The target is the purine-binding chemotaxis protein CheW from Haladaptataceae.

Target sequence: MLVFRLEDKQYCIDIAHIDEIVDRHELTKLPDSKPHVEGVMDLRGTTTTIVNPKTVLGLSGSGTGNRVIVFETEDERSIGWVIDEVNQVISLDDVEVDESVESQSVHGVIRQDGEFIIWVKPSAINV

Starting minibinder: SISRAELIRQIEEYARLGRELGVDFIEDMTDANMDLAETNDPENVMALVDHLMGRQVRKALAAQ

Backbone model:
């Protein structure tokens, strides 16, 4: 599980969904793009669509984070998230997961070191 | 179990191979994984390193 930060909150995803983690490069804003699409970034000659998960999750703030999580994809389209920081790498074997809060966008909530980490579903954000 | 020093050597070896094989953004990936290596459980970080940097190196080798 990769733990990352958006604003003052921590989120995580399974590393199996991740193709790579890179520094944010210059984004090209697309006209008429959906509100959660921050822009596109050139990655190895491939146009990668950069989503700002703060917009989808209803968080206030800008999409000016310095890291991009690029997702494993089955088609020619490449999708990434701009995030504020990569915080931790954790094992599910070492944590308690509360699945009673499962929803369209959330698998559950993890408690670690007195903090809450929201385990999100990438499919709900990469719409 | 892997020590932090051994983890750092593994990241450095993947970085060296990636540069030699022309893996794009290898420096960005190296920086991200080194940052995590300093503060996290070395075994958890090694699993991430193998998944991220290792995949890119293996893809570059297969393309030759």
């Amino acid at each position: 599980m990769l733990v990352f930060r958006l604003e003052d909150k921590q989120y995580c995803i399974d590393i199996a969904h991740i193709d790579e983690i890179v520094d944010r490069h210059e984004l090209t804003k697309l006209p008429d793009s959906k509100p959660h699409v921050e822009g596109v970034m050139d990655l190895r000659g491939t146009t990668t669509t950069i989503v700002n998960p703060k917009t989808v999750l209803g968080l206030s703030g800008s999409g000016t984070g310095n890291r991009v999580i690029v997702f494993e994809t089955e088609d020619e389209r490449s999708i990434g998230w701009v995030i504020d920081e990569v915080n931790q790498v954790i094992s599910l074997d070492d944590v308690e997961v509360d699945e009673s809060v499962e929803s369209q966008s959330v698998h559950g909530v993890i408690r670690q070191d007195g903090e809450f980490i929201i385990w999100v579903k990438p499919s709900a954000i990469n719409v | 179990s892997i020590s932090r020093a051994e983890l750092i050597r593994q990241i450095e070896e993947y970085a060296r191979l990636g540069r030699e094989l022309g893996v794009d953004f290898i420096e960005d990936m190296t920086d991200a994984n080194m940052d995590l290596a300093e503060t996290n459980d070395p075994e958890n970080v090694m699993a991430l390193v193998d998944h991220l940097m290792g995949r890119q190196v293996r893809k570059a080798l297969a393309a030759q």

Every structure and effect on binding described here comes from computation, not from experiment.

## Design 1: A32→V

The first swap is A32→V, in the binder's second helix. The starting design cannot be placed reliably on CheW, so the alanine has no contacts to describe. The variant is a far better predicted binder and becomes the working design. V32 rests against the target's I21, R67 and V86, probably filling a space that alanine is too small for.

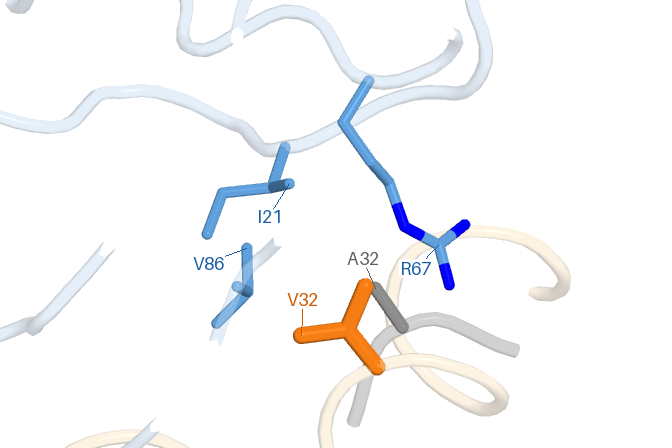
A32→V, with the old side chain in gray, the new one in orange, and target residues I21, R67 and V86 in blue. Throughout, dashed lines are the polar contacts of just the one model drawn; the text follows the consensus of the predictions, so the two can differ.

## Design 2: F25→Y and L52→A

F25→Y changes a binder loop residue lying against the target's E20, V22 and R44. L52→A shortens a third-helix residue touching target I18, E20 and I21. The pair scores far below the working design, with no dependable placement. Lost packing or an awkward hydroxyl could be responsible.

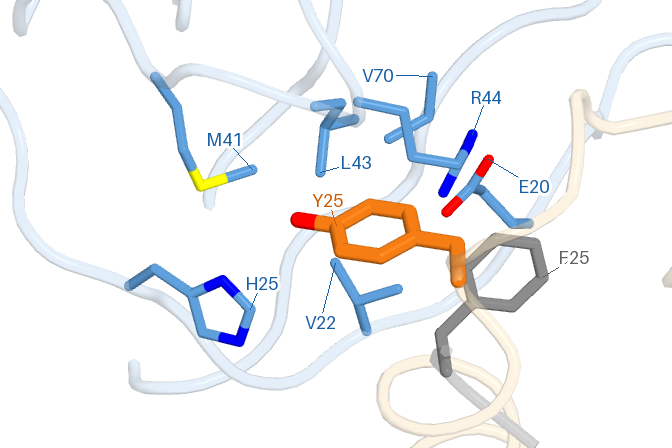
F25→Y overlaid on the earlier pose, near target E20, V22 and R44.

## Design 3: N44→L and H51→K

N44→L and H51→K both fall in the third helix. N44 touches target V89 and I90, while H51 leans on target I15 and A16 and hydrogen-bonds to the backbone of I15 and I18. By the model, this design is much less likely to bind. No convincing complex emerges, and either swap could be the cause.

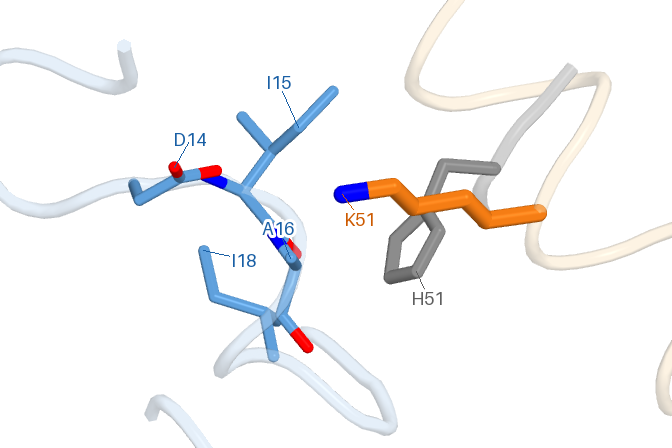
H51→K overlaid on the earlier pose, beside target I15, A16 and I18.

## Design 4: H51→Y

H51→Y alone replaces the histidine that bonds to the target backbone at I15 and I18. The modelled interaction gets much weaker. Tyrosine still touches target I15 and A16 but bonds to the backbone of A16 instead. Histidine's particular geometry seems to matter, since new contacts from the binder's R55 and K59 do not compensate.

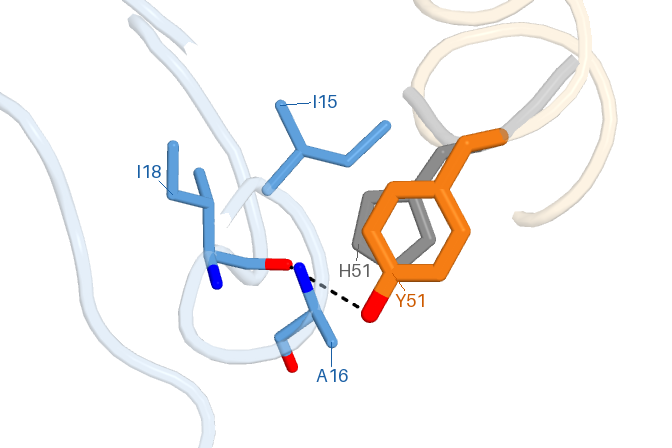
H51→Y with target I15, A16 and I18.

## Design 5: D28→K

D28→K reverses a charge in the second helix. The aspartate touches target V22 and D23 and hydrogen-bonds to the D23 backbone, despite their shared negative charge. The result is a far poorer predicted binder. Lysine still touches D23 but loses the bond and the V22 contact, which apparently outweigh both the relief of repulsion and contacts gained elsewhere.

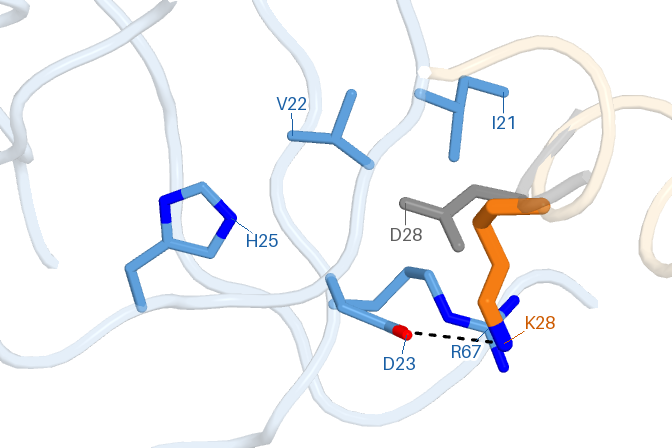
D28→K among target V22, D23 and H25.

## Design 6: L52→R

L52→R puts a charge where leucine meets target I18, E20 and I21. It scores far below the working design, and its position on CheW becomes uncertain. A long, charged side chain is probably a poor partner for those isoleucines.

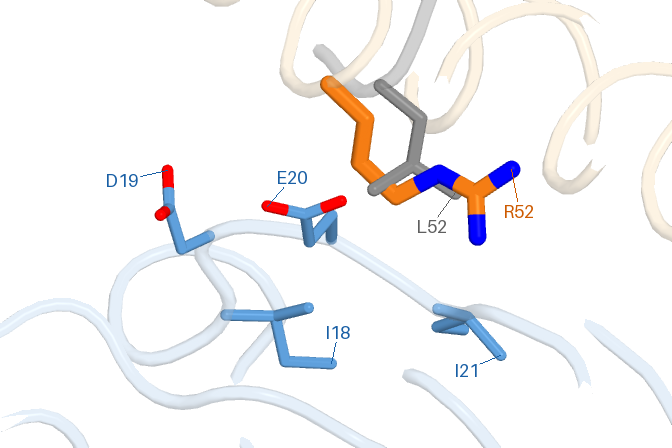
L52→R facing target I18, D19, E20 and I21.

## Design 7: L48→G

L48→G removes a third-helix side chain that sits against target L2 and I15. Binding becomes far less likely, by the model, with no reliable arrangement of the chains. Glycine offers this hydrophobic patch almost nothing and may also loosen the helix.

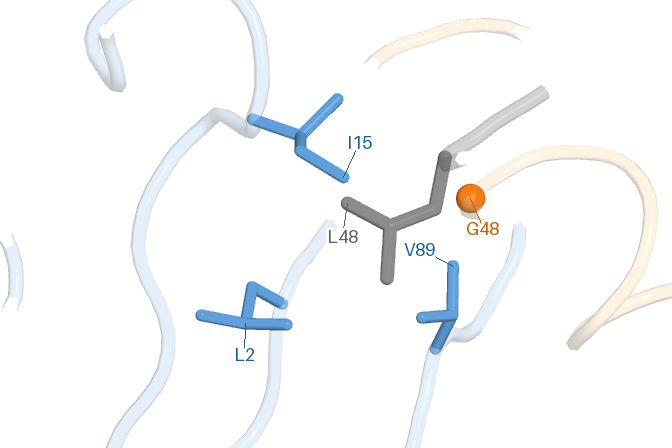
L48→G with target L2, I15 and V89.

## Design 8: N44→V

N44→V changes only the asparagine lying against target V89 and I90. The modelled interaction weakens sharply, and the binder has no clear placement. Hydrophobic neighbours do not guarantee that a hydrophobic swap fits: asparagine's shape or polar amide may be needed here.

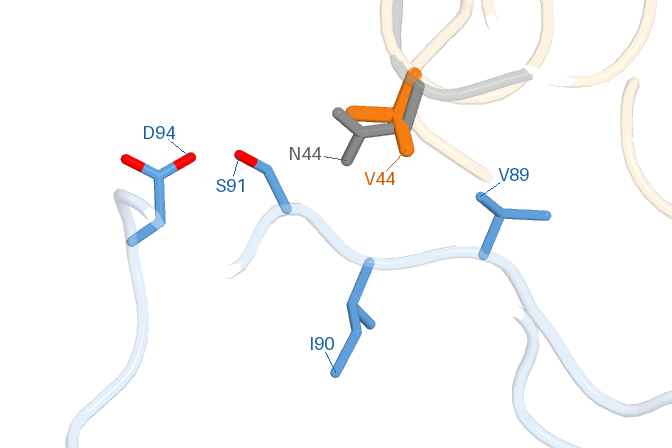
N44→V near target V89, I90, S91 and D94.

## Design 9: V45→K and H51→K

V45→K and H51→K put lysines in the third helix, where valine touches target V89 and histidine engages target I15, A16 and I18. This is a much poorer predicted binder, without a trustworthy bound structure. Charge beside hydrophobic residues may hurt, as may losing histidine's backbone bonds.

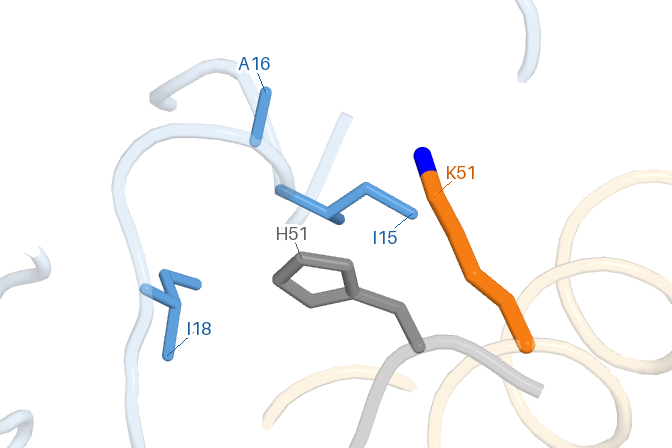
H51→K laid onto the earlier pose, with target I15, A16 and I18.

## Design 10: M29→Q and D35→L

In the second helix, M29→Q replaces a methionine resting on target E20, and D35→L replaces an aspartate that only grazes target R67. Together they score far below the working design. The binder cannot be placed with confidence, which these modest contacts do not explain.

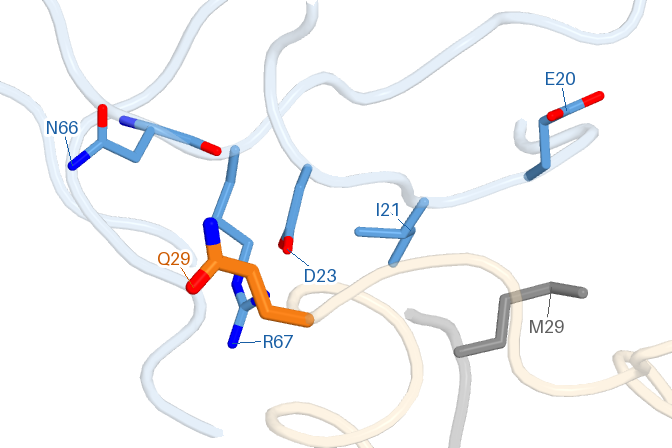
M29→Q overlaid on the earlier pose, near target E20, I21 and R67.

## Design 11: N40→H and R55→V

N40→H alters a loop residue hydrogen-bonded to the backbone of target V89. R55→V removes a third-helix arginine that forms salt bridges with target D19 and E72 and bonds to the D19 backbone. The model finds this design far less likely to bind and gives it no firm placement. Valine cannot make salt bridges, a plausible cost, though the loop swap may contribute.

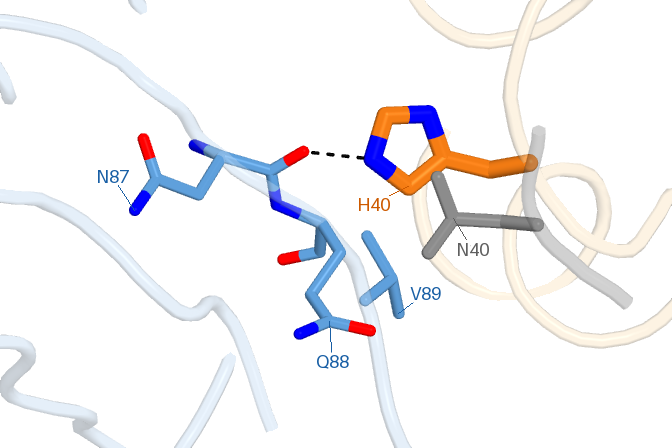
N40→H beside target N87, Q88 and V89.

## Design 12: F25→Y and N44→D

F25→Y returns, now with N44→D. The phenylalanine touches target E20, V22 and R44, and the asparagine target V89 and I90. The modelled interaction gets far weaker, leaving no credible complex. Aspartate lacks the amide's hydrogen-bond donor, which might matter, but neither swap is tested alone.

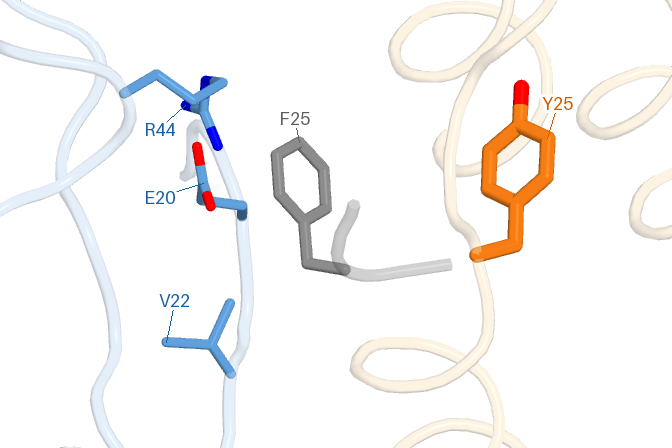
F25→Y laid onto the earlier pose, with target E20, V22 and R44.

## Design 13: D24→E and L52→I

D24→E lengthens a loop residue that just brushes target R44, and L52→I reshapes the side chain against target I18, E20 and I21. The pair scores above the working design, and both swaps carry forward.

E24 now lies against R44 and hydrogen-bonds to its backbone, while I52 stays on I21. Elsewhere, the binder's R55 gains a bond to the target's I18 backbone, and its K59 a salt bridge with target D19. Glutamate's longer reach may help, but the credit cannot be divided.

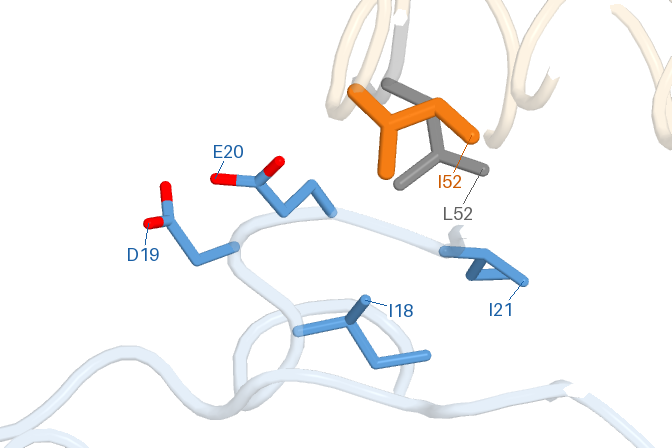
L52→I with target I18, D19, E20 and I21.

## Design 14: K59→R

K59→R replaces the third-helix lysine paired with target D19. The variant is a better predicted binder and takes over as the working design. Arginine bridges to both D19 and E72 on the target, probably helped by its broad charged group. The binder also gains a bond from N44 to the target's V89 backbone, and packing from L48 onto target I21 and from H51 onto target I18.

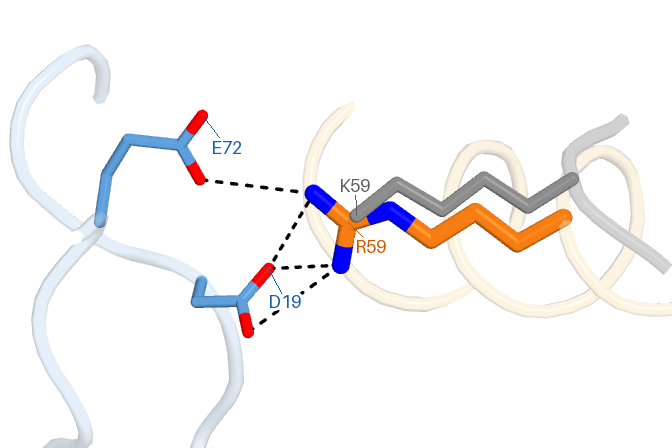
K59→R with target D19 and E72.

## Design 15: L36→V

L36→V shortens a second-helix leucine that spans target V86, Q88 and V89. The modelled interaction becomes much weaker. Valine keeps only V89, and several contacts elsewhere slip away, although the binder's L48 picks up target L2. Covering this stretch of strand seems to take leucine's length.

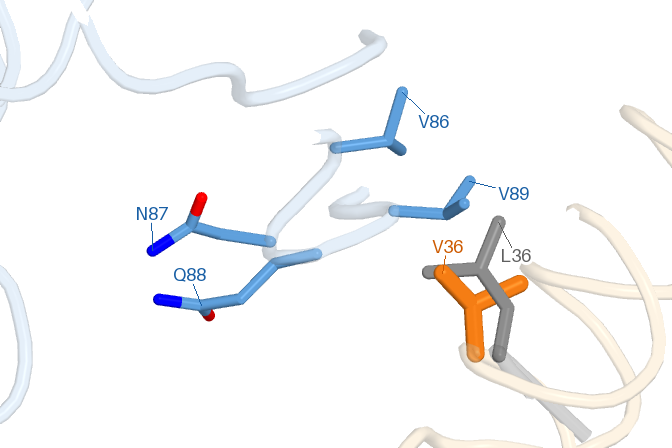
L36→V along target V86, N87, Q88 and V89.

## Design 16: V45→I

V45→I enlarges a third-helix residue that now only skims target V89. By the model, the design is far less likely to bind. Isoleucine does settle against V89, but the binder's L36 loses its contact there and N44 its backbone bond. The extra bulk may displace more useful neighbours.

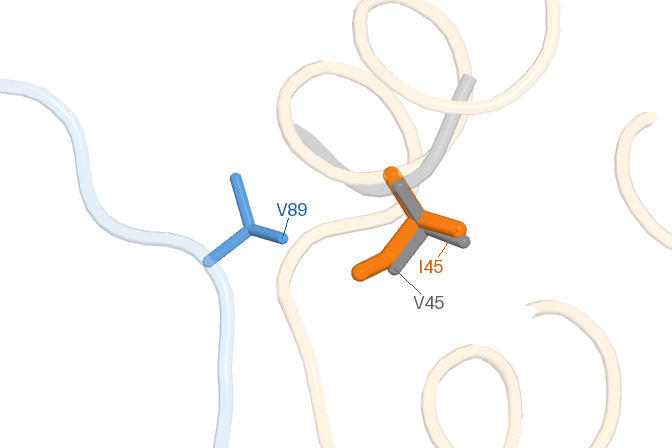
V45→I next to target V89.

## Design 17: V32→E

V32→E puts an acid where valine touches target I21 and R67. It scores far below the working design. Glutamate forms a salt bridge with R67 and touches target V86 but leaves I21, while the binder's H51 and R55 each lose a contact with target I18. The charge pair apparently cannot replace hydrophobic packing.

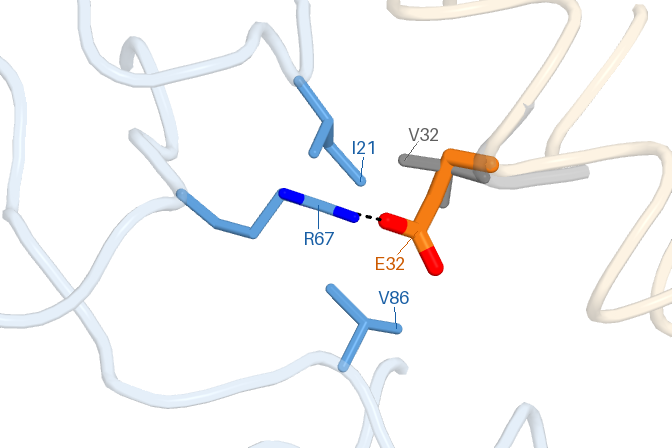
V32→E with target I21, R67 and V86.

## What CheW wants from a binder

The best of the series is design 14, carrying A32→V, D24→E, L52→I and K59→R. It is a far better predicted binder than the start, with a confidently modelled interface.

Its sequence: SISRAELIRQIEEYARLGRELGVEFIEDMTDVNMDLAETNDPENVMALVDHIMGRQVRRALAAQ

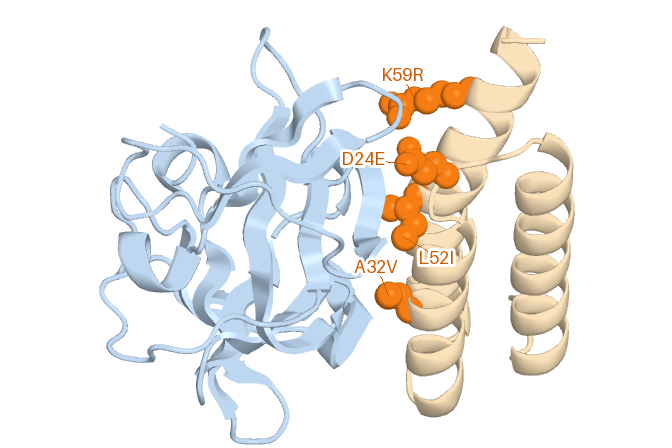
The final complex, with the target in pale blue, the binder in pale orange, and side chains that differ from the start as orange spheres.

The predictions favor a closely fitted hydrophobic centre. On the binder, that means valine at 32 and isoleucine or leucine at 52 against target I21, leucine at 48 against target I15, and leucine at 36 across target V86, Q88 and V89.

Around it, they favor polar side chains that bond to the target's backbone: the binder's E24, D28, N40, N44 and H51. Arginines at binder positions 55 and 59 suit the target's acidic D19 and E72. The binder's F25 is worth keeping, though it is only ever changed alongside another residue.

The model disfavors charge at binder positions 32 and 52, smaller residues at 36 and 48, and extra bulk at 45, as well as lysine at 28, valine at 44 and tyrosine at 51. Even an attractive new contact can lower predicted binding when it comes at the expense of existing packing or backbone hydrogen bonds.